# Mutating an antibody Fv against a topoisomerase zinc finger protein

A glutamine just past a pair of cysteines marked the site on the target, a DNA topoisomerase type IA zinc finger domain-containing protein from Bacilli. All structures and binding effects here were predicted from modelled interfaces, and none was measured.

Target sequence: MIGTCPKCQHHIVDKGEFLGCDNYPECKFTLPKKWSGKTIPKKNIQELLEKGTTSEIKGFKSKKGKNFNAKLKIVENRVTFDFDK

Starting Fv: VH: EVQLQESGPSLVKPSQTLSLTCSVTGDYLTRQLRSWIRKFPGNKLEYMGYIDSDGKKKYHPSLKSRISITRDTSKNQHYLQLSSVTTEDTATYYCANASFVYWGEGTLVTVSA VL: DIVLTQSPATLSVTPGDSVSLSCRASQSVSKYLHWYQQKSHESPRLLIKYASQLSSGIPSRFSGSGSGTDFTLSINSVETEDFGMYFCQQTTSFPFTFGGGTKLEIK

The two are predicted to dock like this:
């Protein structure tokens, strides 16, 4: 059990290659296990599901291979970087 | 920090429409499902319904004919309307996020002639 | 709707006592049962999620157990700040329903 689905309040479970809502197909919410070349730590997955944003996560890689740190957030059922203060 | 705050009139007459606002600060409204819960005198809690991040709504079946949950994403607010109220709708009304980690402070609404 | 029956309705204890609160569901809710505390003039506070997982920031004296229809919230060595109402909630099927509550009060 990973946490509560932010879309429909059913449950997010491990689907192998990704995390997904157990109310599929009624709810198609998913989270990736990796983002921008980094496996997202379980703590940060739980933060996303509980709060919609994470604390800073270190060690992302840009397309040019440079390391950077960032928070993640959910916007309209999608994960994206959170560069807001 | 994430904060939710209910606002609206504390007194509503029978047969009128109860209208409440939940203002969200420290979070974007569309990031998660937003829900309304009420607590009756005598400590009975009822989950009233929700509006999800896509704007889809689901309501408790006993309220379906009277309830409307809407939002204004530009104001970062969501709203509860409950029509044709009776004294049995007297309760403290709360808004909450999808995980139930964040709750508003609650607002008491009394329905009285 | 799934009915959750909490017992006892009121539990009077002295600080330092260990207590157990019961929540019984009218049909199986698997492990999708959550516990909340609500003190006077406060909003509900999530204590336990998914029957046994402690919510962030909740003291370890709180614990939960059960699956299916029979669930228990345990408080090891009640502290004075623990007095108040306790509610269970199921999230297996909509509408998500709450139990009637147990009042934990000082003896």
């Amino acid at each position: 059990m990973i946490g509560t689905c932010p879309k429909c309040q059913h449950h997010i479970v491990d689907k192998g290659e990704f995390l997904g809502c157990d109310n599929y197909p009624e709810c198609k919410f998913t989270l990736p296990k990796k983002w921008s070349g980094k496996t997202i730590p379980k703590k940060n997955i739980q933060e996303l599901l509980e709060k919609g944003t994470t604390s800073e996560i270190k060690g992302f890689k840009s397309k040019k291979g440079k390391n950077f740190n960032a928070k993640l957030k959910i916007v309209e059922n999608r994960v994206t970087f959170d560069f807001d203060k | 920090e994430v904060q939710l705050q209910e606002s609206g009139p504390s007194l509503v007459k029978p047969s009128q429409t109860l209208s409440l606002t939940c203002s969200v600060t420290g979070d974007y409204l569309t990031r998660q499902l937003r829900s309304w819960i009420r607590k009756f005198p005598g400590n009975k809690l009822e989950y009233m319904g929700y509006i999800d991040s896509d704007g889809k709504k689901k309501y408790h079946p006993s309220l379906k004919s009277r309830i409307s949950i809407t939002r204004d994403t530009s104001k970062n607010q969501h709203y509860l309307q409950l029509s044709s109220v009776t004294t049995e709708d007297t309760a403290t009304y709360y808004c909450a996020n999808a995980s139930f980690v964040y709750w508003g402070e609650g607002t008491l609404v009394t329905v009285s002639a | 709707d799934i009915v959750l029956t909490q017992s006892p309705a009121t539990l009077s204890v002295t600080p330092g006592d260990s207590v157990s609160l019961s929540c019984r569901a009218s049909q199986s809710v698997s492990k999708y049962l959550h516990w909340y505390q609500q003190k006077s003039h406060e909003s509900p506070r999530l204590l336990i999620k998914y029957a046994s997982q402690l919510s962030s920031g909740i003291p370890s004296r709180f614990s939960g157990s059960g699956s299916g229809t029979d669930f228990t919230l345990s408080i090891n060595s009640v502290e004075t700040e623990d007095f108040g109402m306790y509610f269970c909630q199921q999230t297996t099927s909509f509408p998500f329903t709450f139990g009637g509550g147990t009042k934990l009060e000082i003896k």

The prefixes H: and L: mark the binder's heavy and light chains, each numbered sequentially; unprefixed residues belong to the target. That glutamine, Gln9, touched both chains of the starting design, which served as the first running best.

## Candidate 1: H:Arg31 to Asp

Mutating H:Arg31 to Asp in CDR-H1 was classified as enhancing predicted affinity. The arginine had hydrogen-bonded to the Gly52 and Ile74 backbones, but lay close to the similarly positive Lys73. Aspartate only grazed Pro6, while H:Thr30 took up the bond to Ile74. Relief of charge repulsion probably outweighed the lost contacts. This became the running best.

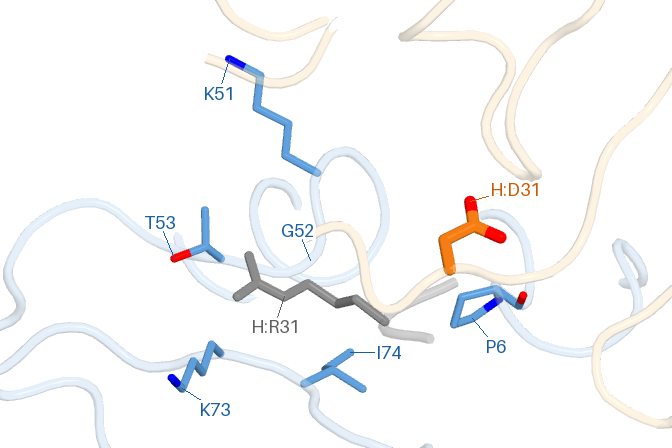
H:Arg31 to Asp near Gly52, Lys73 and Ile74, with the old side chain gray, the new one orange and target residues blue. These views use one predicted model apiece and draw its polar contacts as dashes; the text goes by what most predictions agree on, which may be fewer bonds.

## Candidate 2: L:Tyr32 to Arg

Predicted binding under L:Tyr32 to Arg was roughly preserved. The CDR-L1 tyrosine had rested against Met1 and His11; arginine let go of Met1 but added a hydrogen bond to His11. Elsewhere H:Tyr28 gained contacts and H:Thr30 lost them, and these exchanges may have cancelled. Tyrosine stayed.

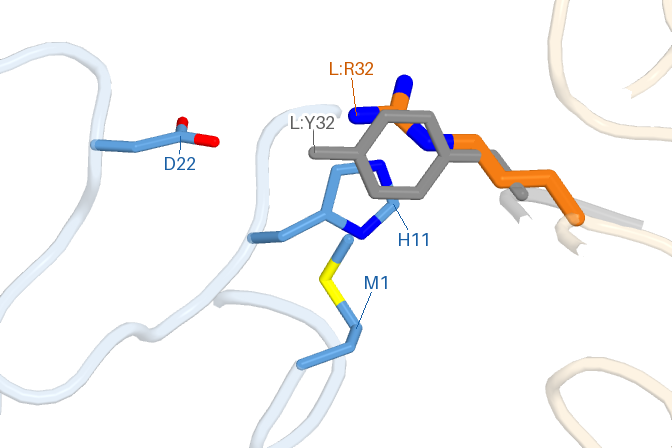
L:Tyr32 to Arg with Met1, His11 and Asp22.

## Candidate 3: H:Asp52 to Asn

In the model, H:Asp52 to Asn appeared to leave the binder better at binding. The CDR-H2 aspartate had scarcely reached Lys7 and Cys8. Asparagine lay against Lys7 and hydrogen-bonded to its backbone, while H:Tyr50 settled onto Cys8. An amide can donate a hydrogen bond to a backbone carbonyl, which a carboxylate cannot, and that may explain the gain. The mutation was carried forward.

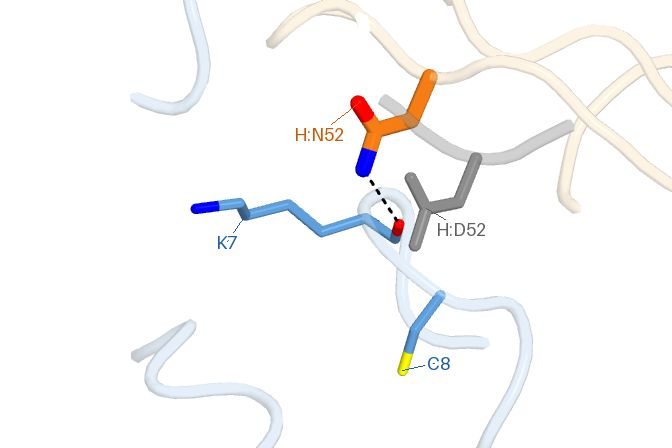
H:Asp52 to Asn beside Lys7 and Cys8.

## Candidate 4: L:Tyr50 to Arg

The modelled interface after L:Tyr50 to Arg was plausibly less stable. This CDR-L2 tyrosine had covered Met1, Gly3 and His11, hydrogen-bonding to His11 and the Gly3 backbone. Arginine only brushed the target's N-terminus, suggesting that a flexible chain could not replace the flat ring and its hydroxyl. The running best stood.

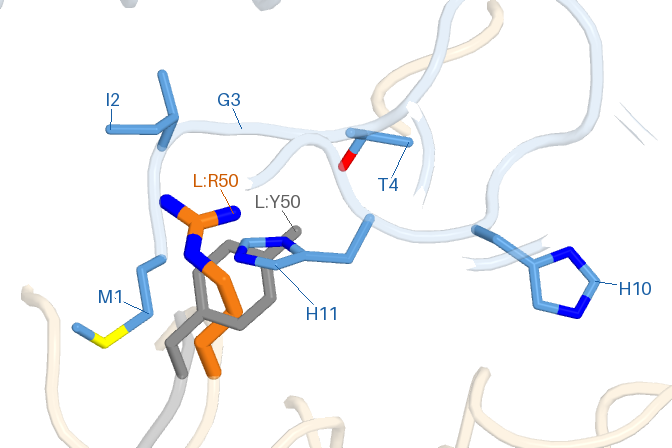
L:Tyr50 to Arg with Met1, Gly3, Thr4 and His11.

## Candidate 5: L:Tyr32 to Arg, with H:Asn52 present

When L:Tyr32 to Arg was made on the updated running best, predicted affinity worsened. Here tyrosine had hydrogen-bonded to Asp22 as well as touching Met1 and His11. Arginine kept that packing, bonded to His11 and formed a salt bridge with Asp22, so the contacts did not explain the decline. It was not kept.

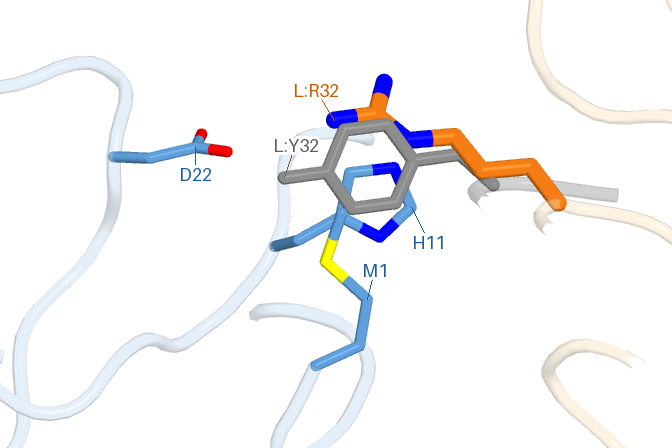
L:Tyr32 to Arg among Met1, His11 and Asp22.

## Candidate 6: L:Gln53 to Asn

The L:Gln53 to Asn variant showed essentially unchanged predicted binding. The CDR-L2 glutamine had hydrogen-bonded to the Met1 backbone, whereas the shorter asparagine held no lasting contact. That bond to the chain's end apparently contributed little. Glutamine was retained.

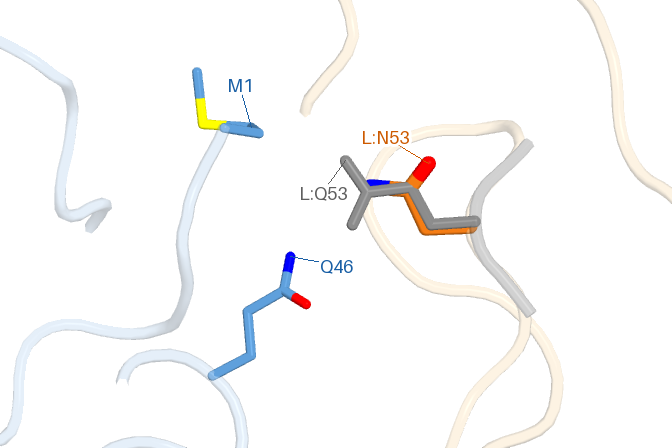
L:Gln53 to Asn with Met1 and Gln46.

## Candidate 7: H:Leu33 to His

Mutating H:Leu33 to His in CDR-H1 was classified as greatly reducing predicted affinity. Leucine had fitted against Lys7 and Gln9. Histidine shifted to Cys8 and Gln9, hydrogen-bonding to the latter, but H:Asn52 lost its bond to Lys7 and H:Tyr47 and H:Tyr50 lost their earlier packing. The rigid, polar ring probably disturbed a closely fitted cluster. Leucine stayed.

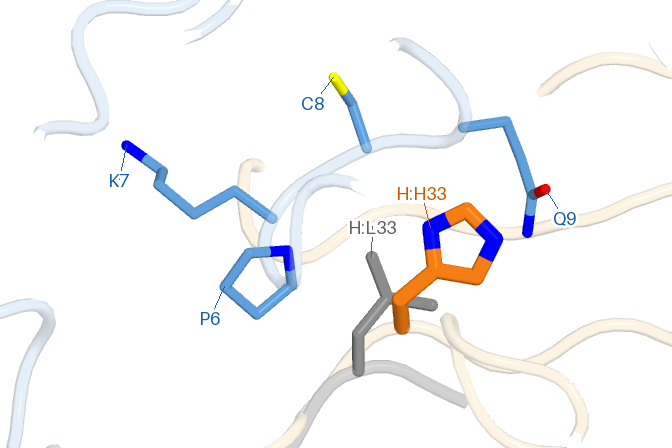
H:Leu33 to His against Pro6, Lys7, Cys8 and Gln9.

## Candidate 8: L:Tyr32 to His

Under L:Tyr32 to His, computed binding was about preserved. Histidine maintained the packing on Met1 and His11, and exchanged the hydrogen bond to Asp22 for one to His11. A smaller polar ring seemed an adequate substitute but offered no advantage, so the running best was unchanged.

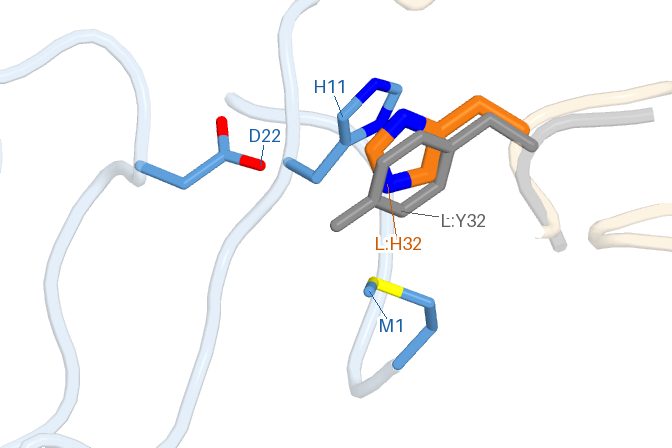
L:Tyr32 to His near Met1, His11 and Asp22.

## Candidate 9: L:Phe96 to Leu

L:Phe96 to Leu appeared to make the modelled binder better at binding the target. The CDR-L3 phenylalanine had pressed on Gln9 and His10, while leucine hardly met Gln9. Across the interface, H:Tyr28 gained packing on Gly52, Lys73 and Asp82, although CDR-H2 lost hydrogen bonds to Asn77. The smaller side chain may have let the Fv reseat more favorably. This became the running best.

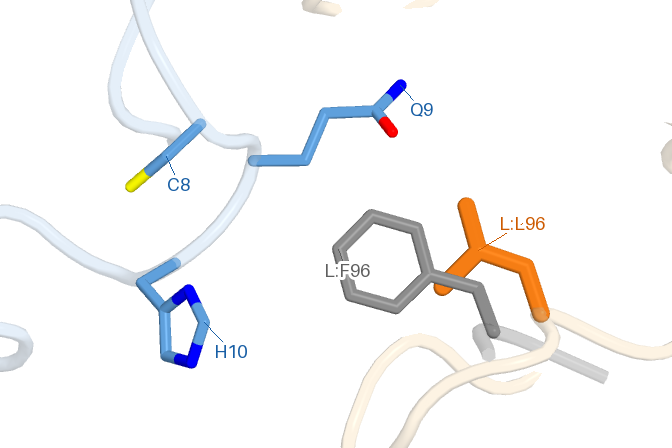
L:Phe96 to Leu beside Cys8, Gln9 and His10.

## Candidate 10: H:Leu29 to Ile

After H:Leu29 to Ile, the predicted interface was plausibly less stable. Leucine had leaned on Lys51; isoleucine made no persistent contact, and neighboring H:Tyr28 came away from Gly52, Thr53 and Lys73. Branching nearer the backbone may have repositioned this stretch of CDR-H1. The mutation was dropped.

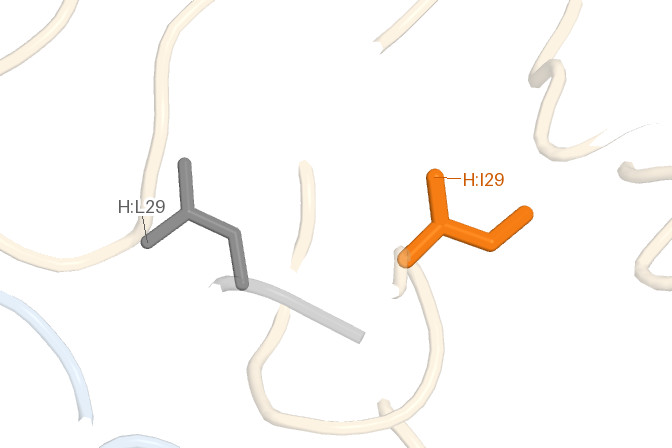
H:Leu29 to Ile, with the old binder overlaid on the new pose and no target residue near enough to draw.

## Candidate 11: H:Asp31 to Tyr and H:Ala98 to Lys

With H:Asp31 to Tyr and H:Ala98 to Lys together, predicted affinity worsened sharply. Aspartate had by now been hydrogen-bonding to the Glu76 backbone, and the CDR-H3 alanine had sat against Pro6 with its backbone bonded to Gln9. The candidate could not be placed reliably on the target. Crowding by either larger side chain was possible, but their effects could not be separated. Neither was kept.

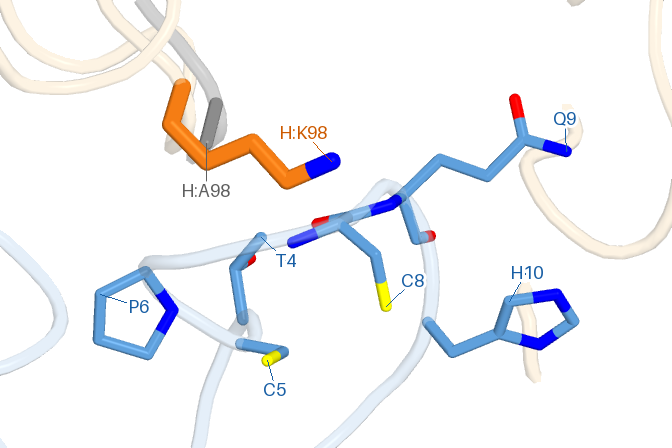
H:Ala98 to Lys with Thr4, Pro6, Cys8 and Gln9.

## Candidate 12: H:Ser99 to Ala and L:Gln53 to Glu

The variant combining H:Ser99 to Ala and L:Gln53 to Glu showed better predicted binding. In CDR-H3, alanine still touched Glu50 but gave up serine's hydrogen bond to its backbone. Glutamate kept the bond that glutamine had been making to Gln46. No new contact accounted for the gain, and neither mutation could be credited alone. Both were carried forward.

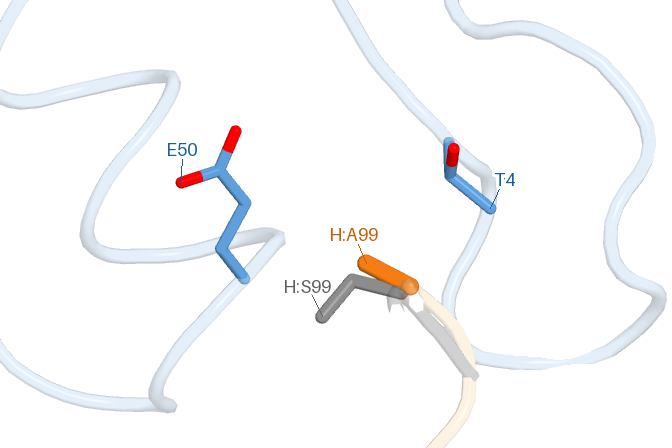
H:Ser99 to Ala near Thr4 and Glu50.

## Candidate 13: H:Phe100 to Leu

Mutating H:Phe100 to Leu was classified as about neutral for predicted affinity. The CDR-H3 ring had touched Gln9, which leucine did not consistently reach, while L:Lys31 picked up contact with Met1. With other residues still surrounding Gln9, the ring was perhaps dispensable. The running best kept phenylalanine.

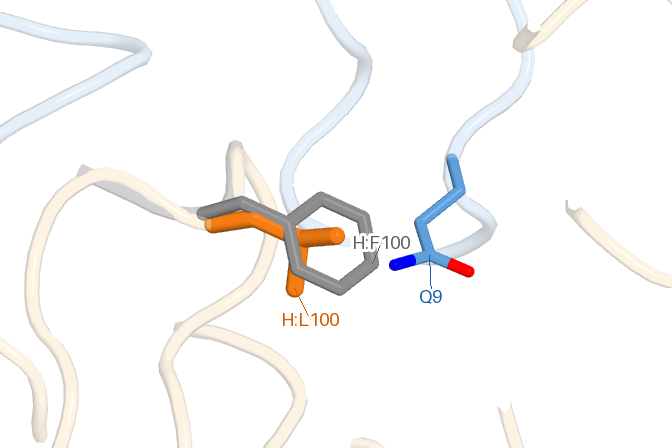
H:Phe100 to Leu beside Gln9.

## Candidate 14: H:Ser53 to Thr

Predicted binding under H:Ser53 to Thr was impaired. The CDR-H2 serine had hydrogen-bonded to Lys7, whereas threonine merely rested against it, and H:Tyr28 lost its packing on Gly52, Thr53 and Lys73. The added methyl may have turned the hydroxyl away and nudged the heavy chain. Serine stayed.

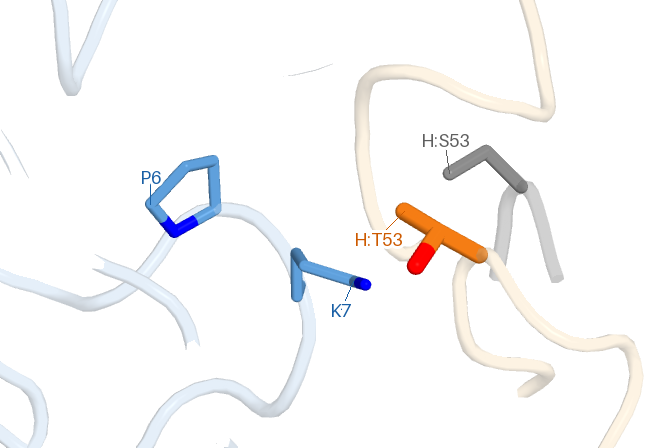
H:Ser53 to Thr next to Pro6 and Lys7.

## Candidate 15: H:Asp31 to Ser

In the model, H:Asp31 to Ser appeared to leave the binder worse at binding. Serine lost aspartate's hydrogen bond to the Glu76 backbone and only skimmed Pro6, Gly52 and Ile74. H:Thr30 bonded to Glu76 instead, but H:Tyr28 lost its hold on Gly52, Thr53 and Asp82. Since aspartate had also beaten arginine, the carboxylate itself seemed useful here. It was retained.

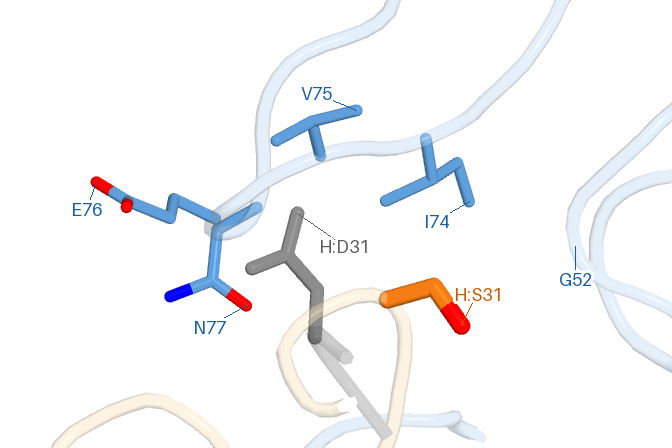
H:Asp31 to Ser with Gly52, Ile74 and Glu76.

## The resulting design

Candidate 12 was the best overall, with a confidently modelled interface and far better predicted binding than the start. It carried H:Arg31 to Asp, H:Asp52 to Asn, H:Ser99 to Ala, L:Gln53 to Glu and L:Phe96 to Leu.

Final Fv: VH: EVQLQESGPSLVKPSQTLSLTCSVTGDYLTDQLRSWIRKFPGNKLEYMGYINSDGKKKYHPSLKSRISITRDTSKNQHYLQLSSVTTEDTATYYCANAAFVYWGEGTLVTVSA VL: DIVLTQSPATLSVTPGDSVSLSCRASQSVSKYLHWYQQKSHESPRLLIKYASELSSGIPSRFSGSGSGTDFTLSINSVETEDFGMYFCQQTTSFPLTFGGGTKLEIK

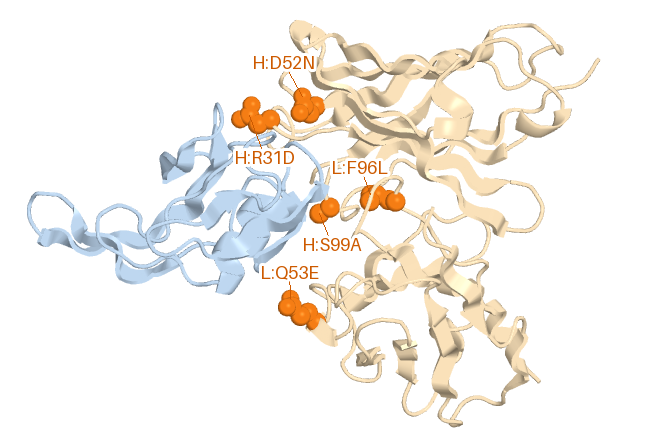
The whole final complex, with the target pale blue, the binder pale orange and side chains differing from the start as orange spheres.

## What the predictions favored

Around Pro6 through Gln9, the predictions favored aliphatic H:Leu33, an amide at H:52, a small hydroxyl at H:53 and leucine over phenylalanine at L:96. H:Ala98 and H:Tyr47 also held Gln9, and H:Asp54 paired with Lys7.

Near Lys73 and Glu76, they favored acidic H:Asp31, with H:Leu29 on Lys51. H:Tyr28 lay across Gly52, Thr53, Lys73 and Asp82; it was never mutated, but its displacement accompanied several predicted declines. At the N-terminus, they favored aromatic L:Tyr50, and neither substitute improved on L:Tyr32. Glu50 paired with L:Lys49, while H:Ala99 and L:Glu53 were supported only together.

The predictions argued against arginine at H:31 or L:50, histidine at H:33, beta-branching at H:29 or H:53, and enlarging H:31 and H:98 at once. An added hydrogen bond or salt bridge did not by itself ensure better predicted binding.